# Mutating a nanobody against D-lactate dehydratase

The starting design is a 122-residue nanobody (VHH) modelled against a surface of helices and loops on a fungal D-lactate dehydratase. All structures and binding effects described here are computed predictions, not laboratory measurements.

Target: MAPKILFVLTSHNKLGNLDKPTGWYLPELAHPYHVLHSKADITVASPAGGESPLDPASIEASKDDTVSQDFLKNNESVWKTTQKLDSFLGKANDFDAIFYVGGHGPMFDLVDSPTSQQLIKEFWEAGKIVSAVCHAPAVFYDVKLSDGSLLVAGKEVTAFTNEEEEQVGLTKAVPFLPEDALQKASGGKFVKTQPWGEKVVVQGKLITGQNPASATGVGEAIAKALGV

Starting design: QLQLVESGGGLVQAGGSLRLSCTASGFTPVMGWFRQGPGKEREFVASISSLFLLIYYADSVKGRFTISRDNAKNTLYLQMNSLKSEDTAVYYCATGRLGEDTGMKESGVDYWGKGTRVTVSS

Predicted starting complex, target first:
């Protein structure tokens, strides 16, 4: 009766070639979870399963965000006991939506994961909601459907912008820039707002958010699309 | 139109400590401190990115100065310990962008504060 949502977290914990940890970004799980956990059954997966690496910088950055701090204190099992991502291949019909949590981690494992790409294709072709926030929409850039077309072709999409990455000095830390990849793959339909402003794009069953400020809005857009 | 207001400067004896503050009038994810000593060019001291906690220090202050930020108040801090006479300068709050894998550069600064004077006496 309640809708079922698959949340996907990264298993990657190093920020490119920098001597700096990374992972998933705290508010980008905490806020969608806060919106959705009473309205849907949430299952959480990561490529390796088990504990998914939380970006420790996001804990400090979110110290005054009570939703994120409460989530961190009371919901450790959500990211510490994740299921293996490949165990969901062939199971898209058990779910109503898939949601990719952002942070820099996904840029190093999920964007080029054949398992992730196949899973996204399966969810989309089963008519399910496909969603992501921040850097995570980059996981869609090279997803090909059964007819050979790209999932994002001709669709409005957003992600962490080139300007946002440039402002924080990490442009060369990632293997590619989400804005550039999605602009090309969508056929010129990347949309954005000013850096650090909330931006959520709903394009049919494709839901994307630009940055951490967009995390609550993505959760709300998923709830609305699910009728809850 | 972003405004930066520094405070906390003053006179301190060598070996002492001071804490500088800078309040920004709007959100900016990257802030830092520069300083200009008598007869010298303005130089980088420290910077912090609030979203990814990328912290950089000038070599001359590493281990003695600590930069931090209260994001809710848009306030930047510089805790200065073990002060030396060569730390005597006007300290400027700045906002802008980080350099690639490095701290703020003066060319990357969008807005400057008016500065606060620190005098370290022997």
């Amino acid at each position: 009766m309640a809708p079922k949502i698959l949340f996907v977290l990264t298993s990657h914990n190093k920020l490119g070639n920098l001597d700096k940890p990374t992972g998933w970004y705290l508010p980008e799980l905490a806020h969608p979870y806060h919106v959705l956990h009473s309205k849907a059954d949430i299952t959480v997966a990561s490529p390796a399963g088990g504990e998914s690496p939380l970006d420790p910088a996001s804990i400090e950055a979110s110290k005054d965000d009570t939703v994120s701090q409460d989530f961190l204190k009371n919901n450790e099992s959500v990211w510490k006991t994740t299921q293996k991502l490949d165990s969901f291949l062939g199971k898209a019909n058990d779910f109503d939506a898939i949601f990719y949590v952002g942070g820099h981690g996904p840029m190093f494992d999920l964007v080029d994961s054949p398992t992730s790409q196949q899973l996204i294709k399966e969810f989309w072709e089963a008519g399910k909601i496909v969603s992501a926030v921040c850097h995570a929409p980059a996981v869609f850039y090279d997803v090909k459907l059964s007819d050979g077309s790209l999932l994002v072709a001709g669709k409005e999409v957003t992600a962490f912008t080139n300007e946002e990455e440039e402002q924080v000095g990490l442009t060369k830390a990632v293997p590619f820039l989400p804005e550039d990849a999605l602009q090309k793959a969508s056929g010129g339909k990347f949309v954005k707002t000013q850096p650090w402003g909330e931006k959520v794009v709903v394009q049919g069953k494709l839901i994307t958010g630009q940055n951490p400020a967009s995390a609550t809005g993505v959760g709300e857009a998923i709830a609305k699309a699910l009728g809850v | 139109q972003l405004q930066l207001v520094e405070s906390g400067g003053g006179l301190v004896q060598a070996g002492g400590s001071l804490r500088l503050s800078c309040t920004a009038s709007g959100f900016t994810p990257v802030m830092g401190w520069f300083r200009q000593g008598p007869g010298k060019e303005r130089e980088f001291v420290a910077s912090i990115s609030s979203l990814f906690l990328l912290i950089y220090y000038a070599d001359s202050v590493k281990g003695r100065f600590t930069i931090s930020r209260d994001n809710a108040k848009n306030t930047l801090y510089l805790q200065m310990n073990s002060l030396k006479s060569e730390d005597t300068a006007v300290y400027y709050c700045a906002t802008g962008r980080l350099g690639e894998d490095t701290g703020m550069k003066e060319s990357g600064v969008d807005y400057w504060g008016k500065g606060t004077r620190v005098t370290v006496s022997s």

Residues are numbered sequentially along each chain, not by an antibody scheme. In the binder's first loop, Phe27 and Pro29 rest on target Trp196. The second loop presents a hydrophobic run of Leu51, Phe52, Leu53 and Leu54, the last lying against target Lys20 and Leu170. The third loop follows a helical stretch of the target, where binder Leu98 touches Val168 and shares a backbone hydrogen bond with Gln167. In the framework, Asp70 and Ala72 sit beside target Asp64.

Each mutant is compared with the baseline, the best design up to that point.

## Phe52Tyr

The binder bearing Phe52Tyr is predicted to stick to the target far worse than the baseline. Phe52 nestles among target Tyr25, His104, Phe160 and Val168, whereas the mutant cannot be placed reliably. Tyrosine adds only a hydroxyl, so this largely nonpolar pocket probably lacks the room or a hydrogen-bonding partner for it.

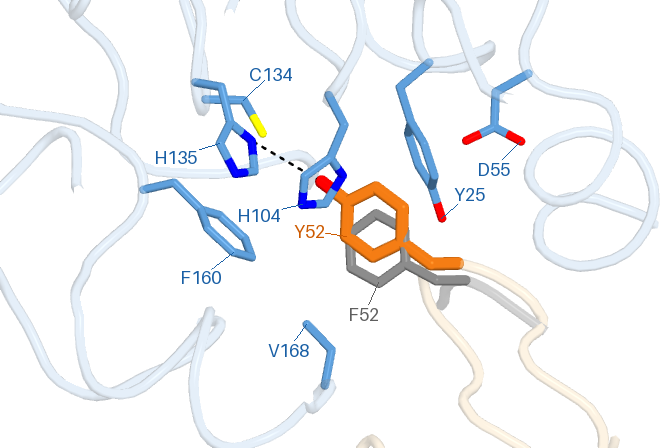
Phe52Tyr, with the old side chain gray, the new one orange and target residues, including Tyr25, His104, Phe160 and Val168, blue. Here and below, any dashes link polar atoms that lie close in one sampled model; the text goes by what most predictions agree on, which may be fewer bonds.

## Leu51Phe

Against the baseline, Leu51Phe loses on predicted binding. Leu51 leans on target Trp196 while its backbone hydrogen-bonds to target Tyr25. No dependable arrangement emerges for phenylalanine, whose rigid ring may be too broad for this space.

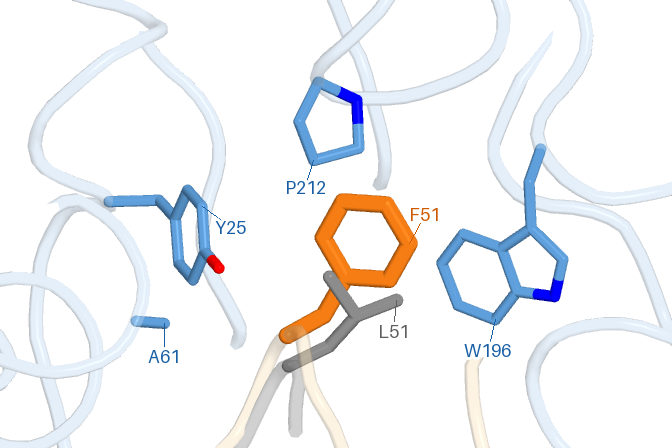
Leu51Phe with target Tyr25, Ala61, Trp196 and Pro212.

## Leu53Glu

For binding to the target, Leu53Glu is predicted to be detrimental. Leu53 lies against Ala57 and Glu60 on a target helix. The mutant's contacts are uncertain, but a carboxylate here would plausibly give up nonpolar packing and repel Glu60.

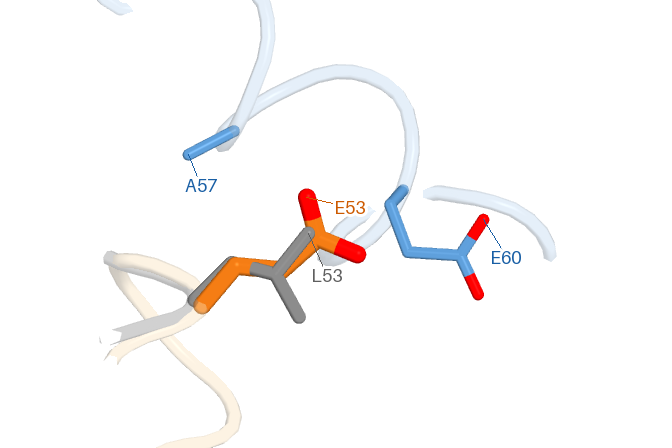
Leu53Glu with target Ala57 and Glu60.

## Phe52Gly

With Phe52Gly, the binder is expected to hold the target far less well than the baseline. The ring that fills the pocket by target Tyr25 and Phe160 is gone, and the model settles on no clear binding mode. Together with Phe52Tyr, this suggests a pocket closely matched to phenylalanine.

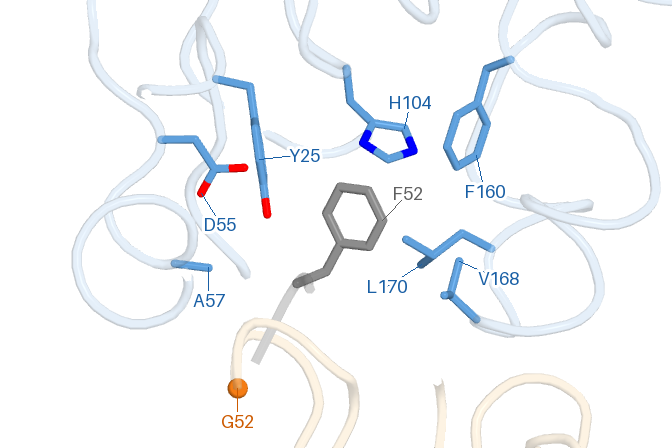
Phe52Gly laid onto the baseline's pose, with target residues including Tyr25, His104, Phe160 and Val168.

## Val30Tyr

Val30Tyr loses heavily to the baseline on computed binding. Val30, in the first loop, only grazes target Gln167 and Val168, and the mutant has no trustworthy placement. A light contact need not mean spare room: tyrosine may crowd the target helix or distort its own loop.

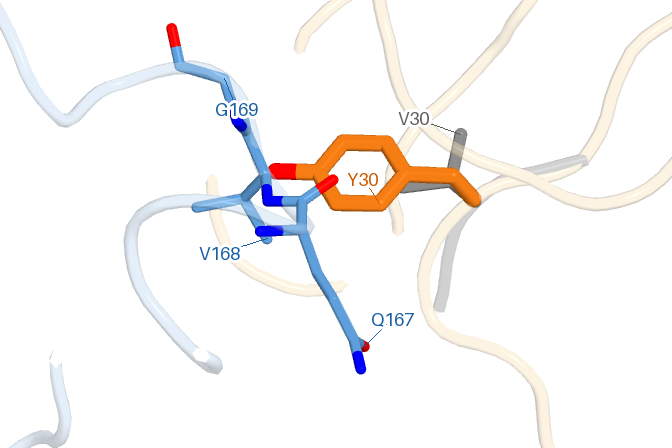
Val30Tyr laid onto the baseline's pose, with target Gln167, Val168 and Gly169.

## Glu100Gly

Glu100Gly is detrimental to modelled binding. In the third loop, Glu100 sits near the like charge of target Glu166, but it also rests on target Lys172 and hydrogen-bonds to that residue's backbone. The mutant's position is unresolved. Lost contacts and a floppier loop probably outweigh any relief from repulsion.

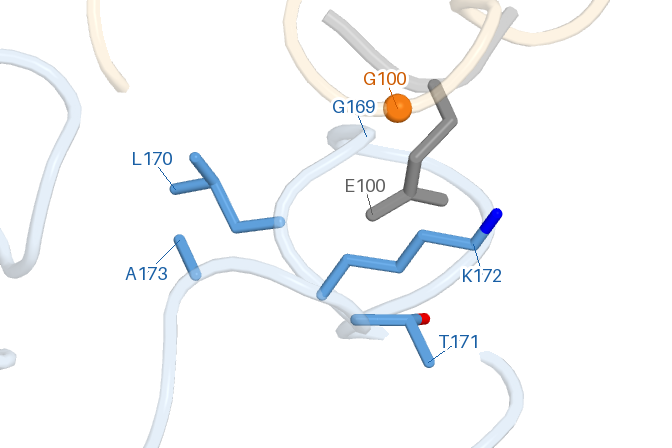
Glu100Gly with the target stretch from Gly169 to Ala173.

## Ser50Gly

The binder bearing Ser50Gly is predicted to stick about as well as the baseline. Serine and glycine both just brush target Ala61, so the hydroxyl seems to contribute little. The baseline keeps Ser50.

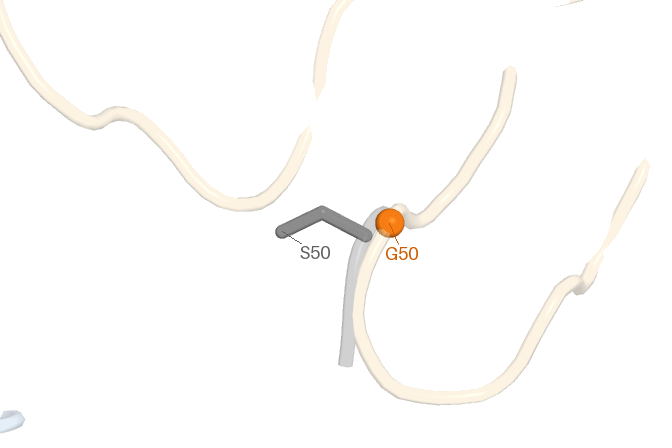
Ser50Gly, with no target residue close enough to be drawn.

## Leu51Met

Against the baseline, Leu51Met roughly ties on predicted binding. Methionine preserves the backbone hydrogen bond to target Tyr25 and the contact with Trp196, and adds packing against Tyr25 and Pro212. A flexible nonpolar chain apparently fits where phenylalanine does not, yet extra contacts need not bring a gain. Leu51 stays.

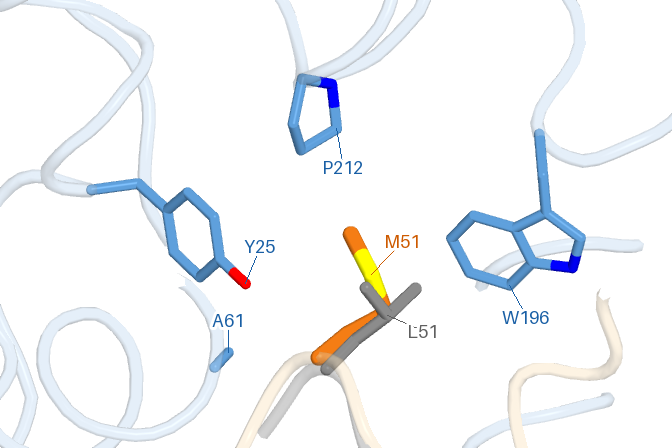
Leu51Met with target Tyr25, Ala61, Trp196 and Pro212.

## Arg97Asn

For binding, Arg97Asn is computed to be strongly detrimental. Arg97, in the third loop, forms a salt bridge with target Glu163 and lies along Gln167. The mutant cannot be positioned with confidence. Short, neutral asparagine presumably supplies neither the reach nor the charge that suits this acidic patch.

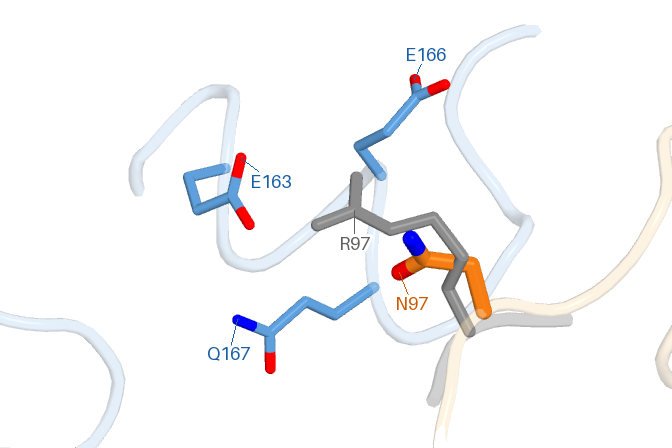
Arg97Asn laid onto the baseline's pose, with target Glu163, Glu166 and Gln167.

## Glu100Tyr

The binder bearing Glu100Tyr is predicted to stick better than the baseline. Tyrosine gives up the hydrogen bond to target Lys172 but still lies against that residue, and it also reaches target Leu18 and Ala173. The like-charge pairing with Glu166 disappears. Since glycine also removes the charge and fares worse, the ring's packing probably matters. Glu100Tyr enters the baseline.

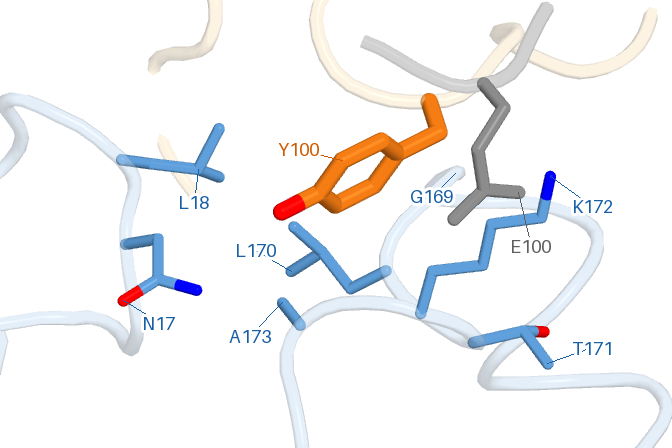
Glu100Tyr with target residues including Leu18, Lys172 and Ala173.

## Ser49Asp on the Glu100Tyr baseline

Against this baseline, Ser49Asp loses by a wide margin on predicted binding. Ser49, at the foot of the second loop, has no consistent contact with the target, and the mutant yields no reliable pose. The contacts do not explain the loss.

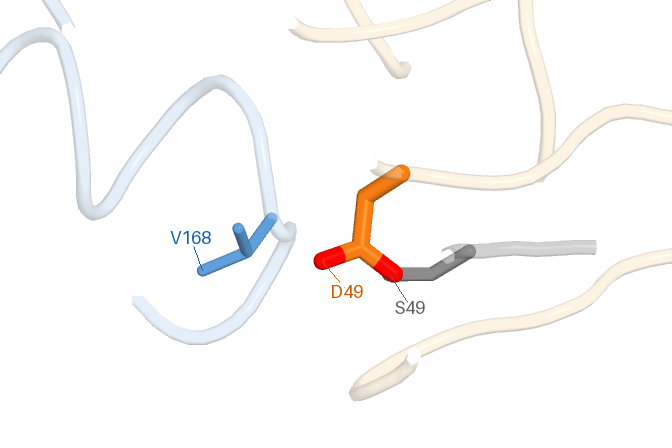
Ser49Asp with target Val168.

## Gly108Asp

For binding to the target, Gly108Asp is predicted to be beneficial. Position 108 lies late in the third loop, where neither glycine nor aspartate steadily touches the target. Contacts offer no explanation, though an effect on loop shape is possible. The baseline becomes Glu100Tyr/Gly108Asp.

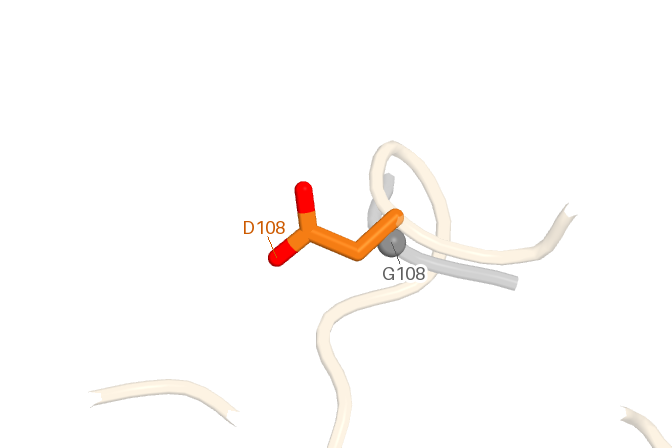
Gly108Asp, with no target residue near enough to appear.

## Gly99Leu

With Gly99Leu, the binder is expected to stick far worse than the baseline. Gly99 skims target Gly169, while the leucine mutant's placement is uncertain. The third loop may need glycine's backbone freedom to seat the neighbouring Leu98 and Tyr100.

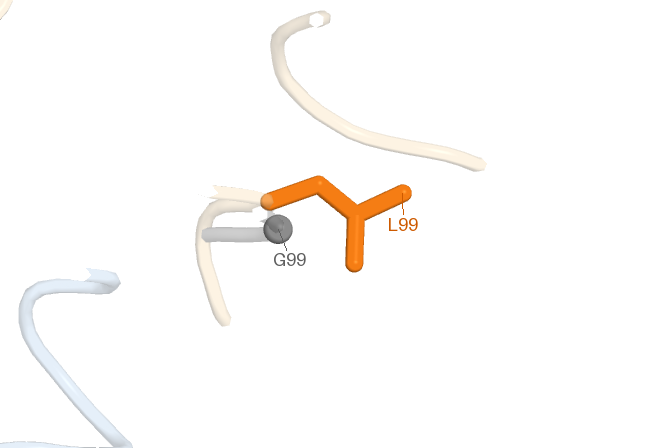
Gly99Leu, with no target residue within drawing range.

## Ser49Asp on the Glu100Tyr/Gly108Asp baseline

Against this baseline, Ser49Asp wins by a wide margin on predicted binding. Serine and aspartate alike only graze target Val168, and the changes appear elsewhere. Binder Phe52 gains a backbone hydrogen bond to target Lys20, binder Leu54 gains packing against Val168, and binder Arg97 loses its salt bridge with target Glu163. Aspartate may therefore act by reseating the second loop.

The two Ser49Asp mutants differ only by Gly108Asp, so a mutation's predicted effect can reverse with its background. Ser49Asp is carried forward.

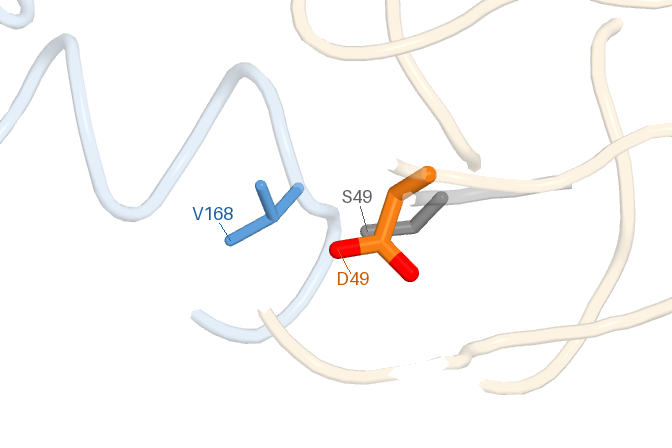
Ser49Asp with target Val168.

## Leu51Asp

Leu51Asp is severely detrimental to modelled binding. Leucine covers target Trp196 and bonds through its backbone to Tyr25, whereas the mutant finds no convincing fit. A short, charged side chain is probably costly to bury beside these aromatic rings.

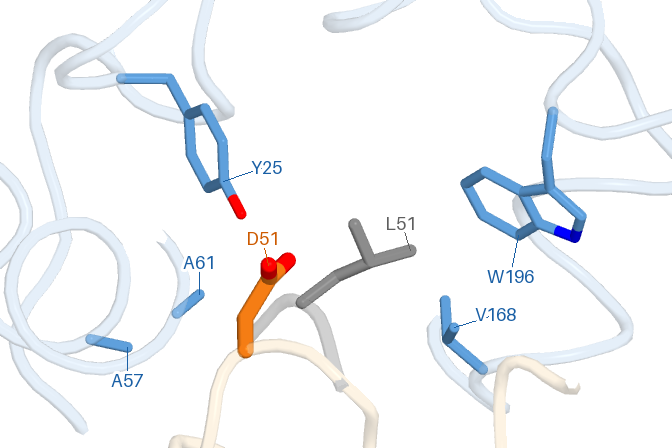
Leu51Asp laid onto the baseline's pose, with target residues including Tyr25, Ala61 and Trp196.

## Ser49Asp/Glu100Tyr/Gly108Asp

The best design overall is Ser49Asp/Glu100Tyr/Gly108Asp. It is predicted to bind far better than the starting design, and its interface is modelled with confidence.

Final design: QLQLVESGGGLVQAGGSLRLSCTASGFTPVMGWFRQGPGKEREFVASIDSLFLLIYYADSVKGRFTISRDNAKNTLYLQMNSLKSEDTAVYYCATGRLGYDTGMKESDVDYWGKGTRVTVSS

Here binder Arg97 forms its salt bridge with target Glu166, and the backbones of binder Phe52 and Leu53 both hydrogen-bond to target Lys20. Binder Val30 settles against target Val168, and binder Asp101 joins Tyr100 on target Leu18.

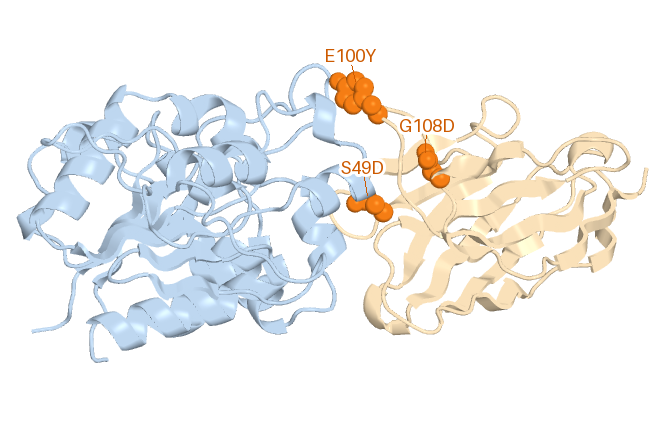
The whole final complex, with the target pale blue, the binder pale orange and the side chains of Ser49Asp/Glu100Tyr/Gly108Asp as orange spheres.

## What this target wants from a binder

The predictions favor a hydrophobic second loop: phenylalanine at 52 in the pocket of target Tyr25, His104, Phe160 and Val168, leucine or methionine at 51 against target Trp196, and leucine at 53 beside target Ala57 and Glu60. In the third loop they favor a long, positive arginine at 97 near the target's glutamates, glycine at 99, and tyrosine at 100 across target Leu18, Lys172 and Ala173. Aspartates at binder positions 108 and 49 appear to help indirectly, the latter only when the former is present.

They disfavor adding a hydroxyl to Phe52 or removing its ring, placing acids at 51 or 53, and introducing a ring at 30 or 51 or bulk at 99. They also count against cutting Arg97 back to asparagine or leaving position 100 without a side chain.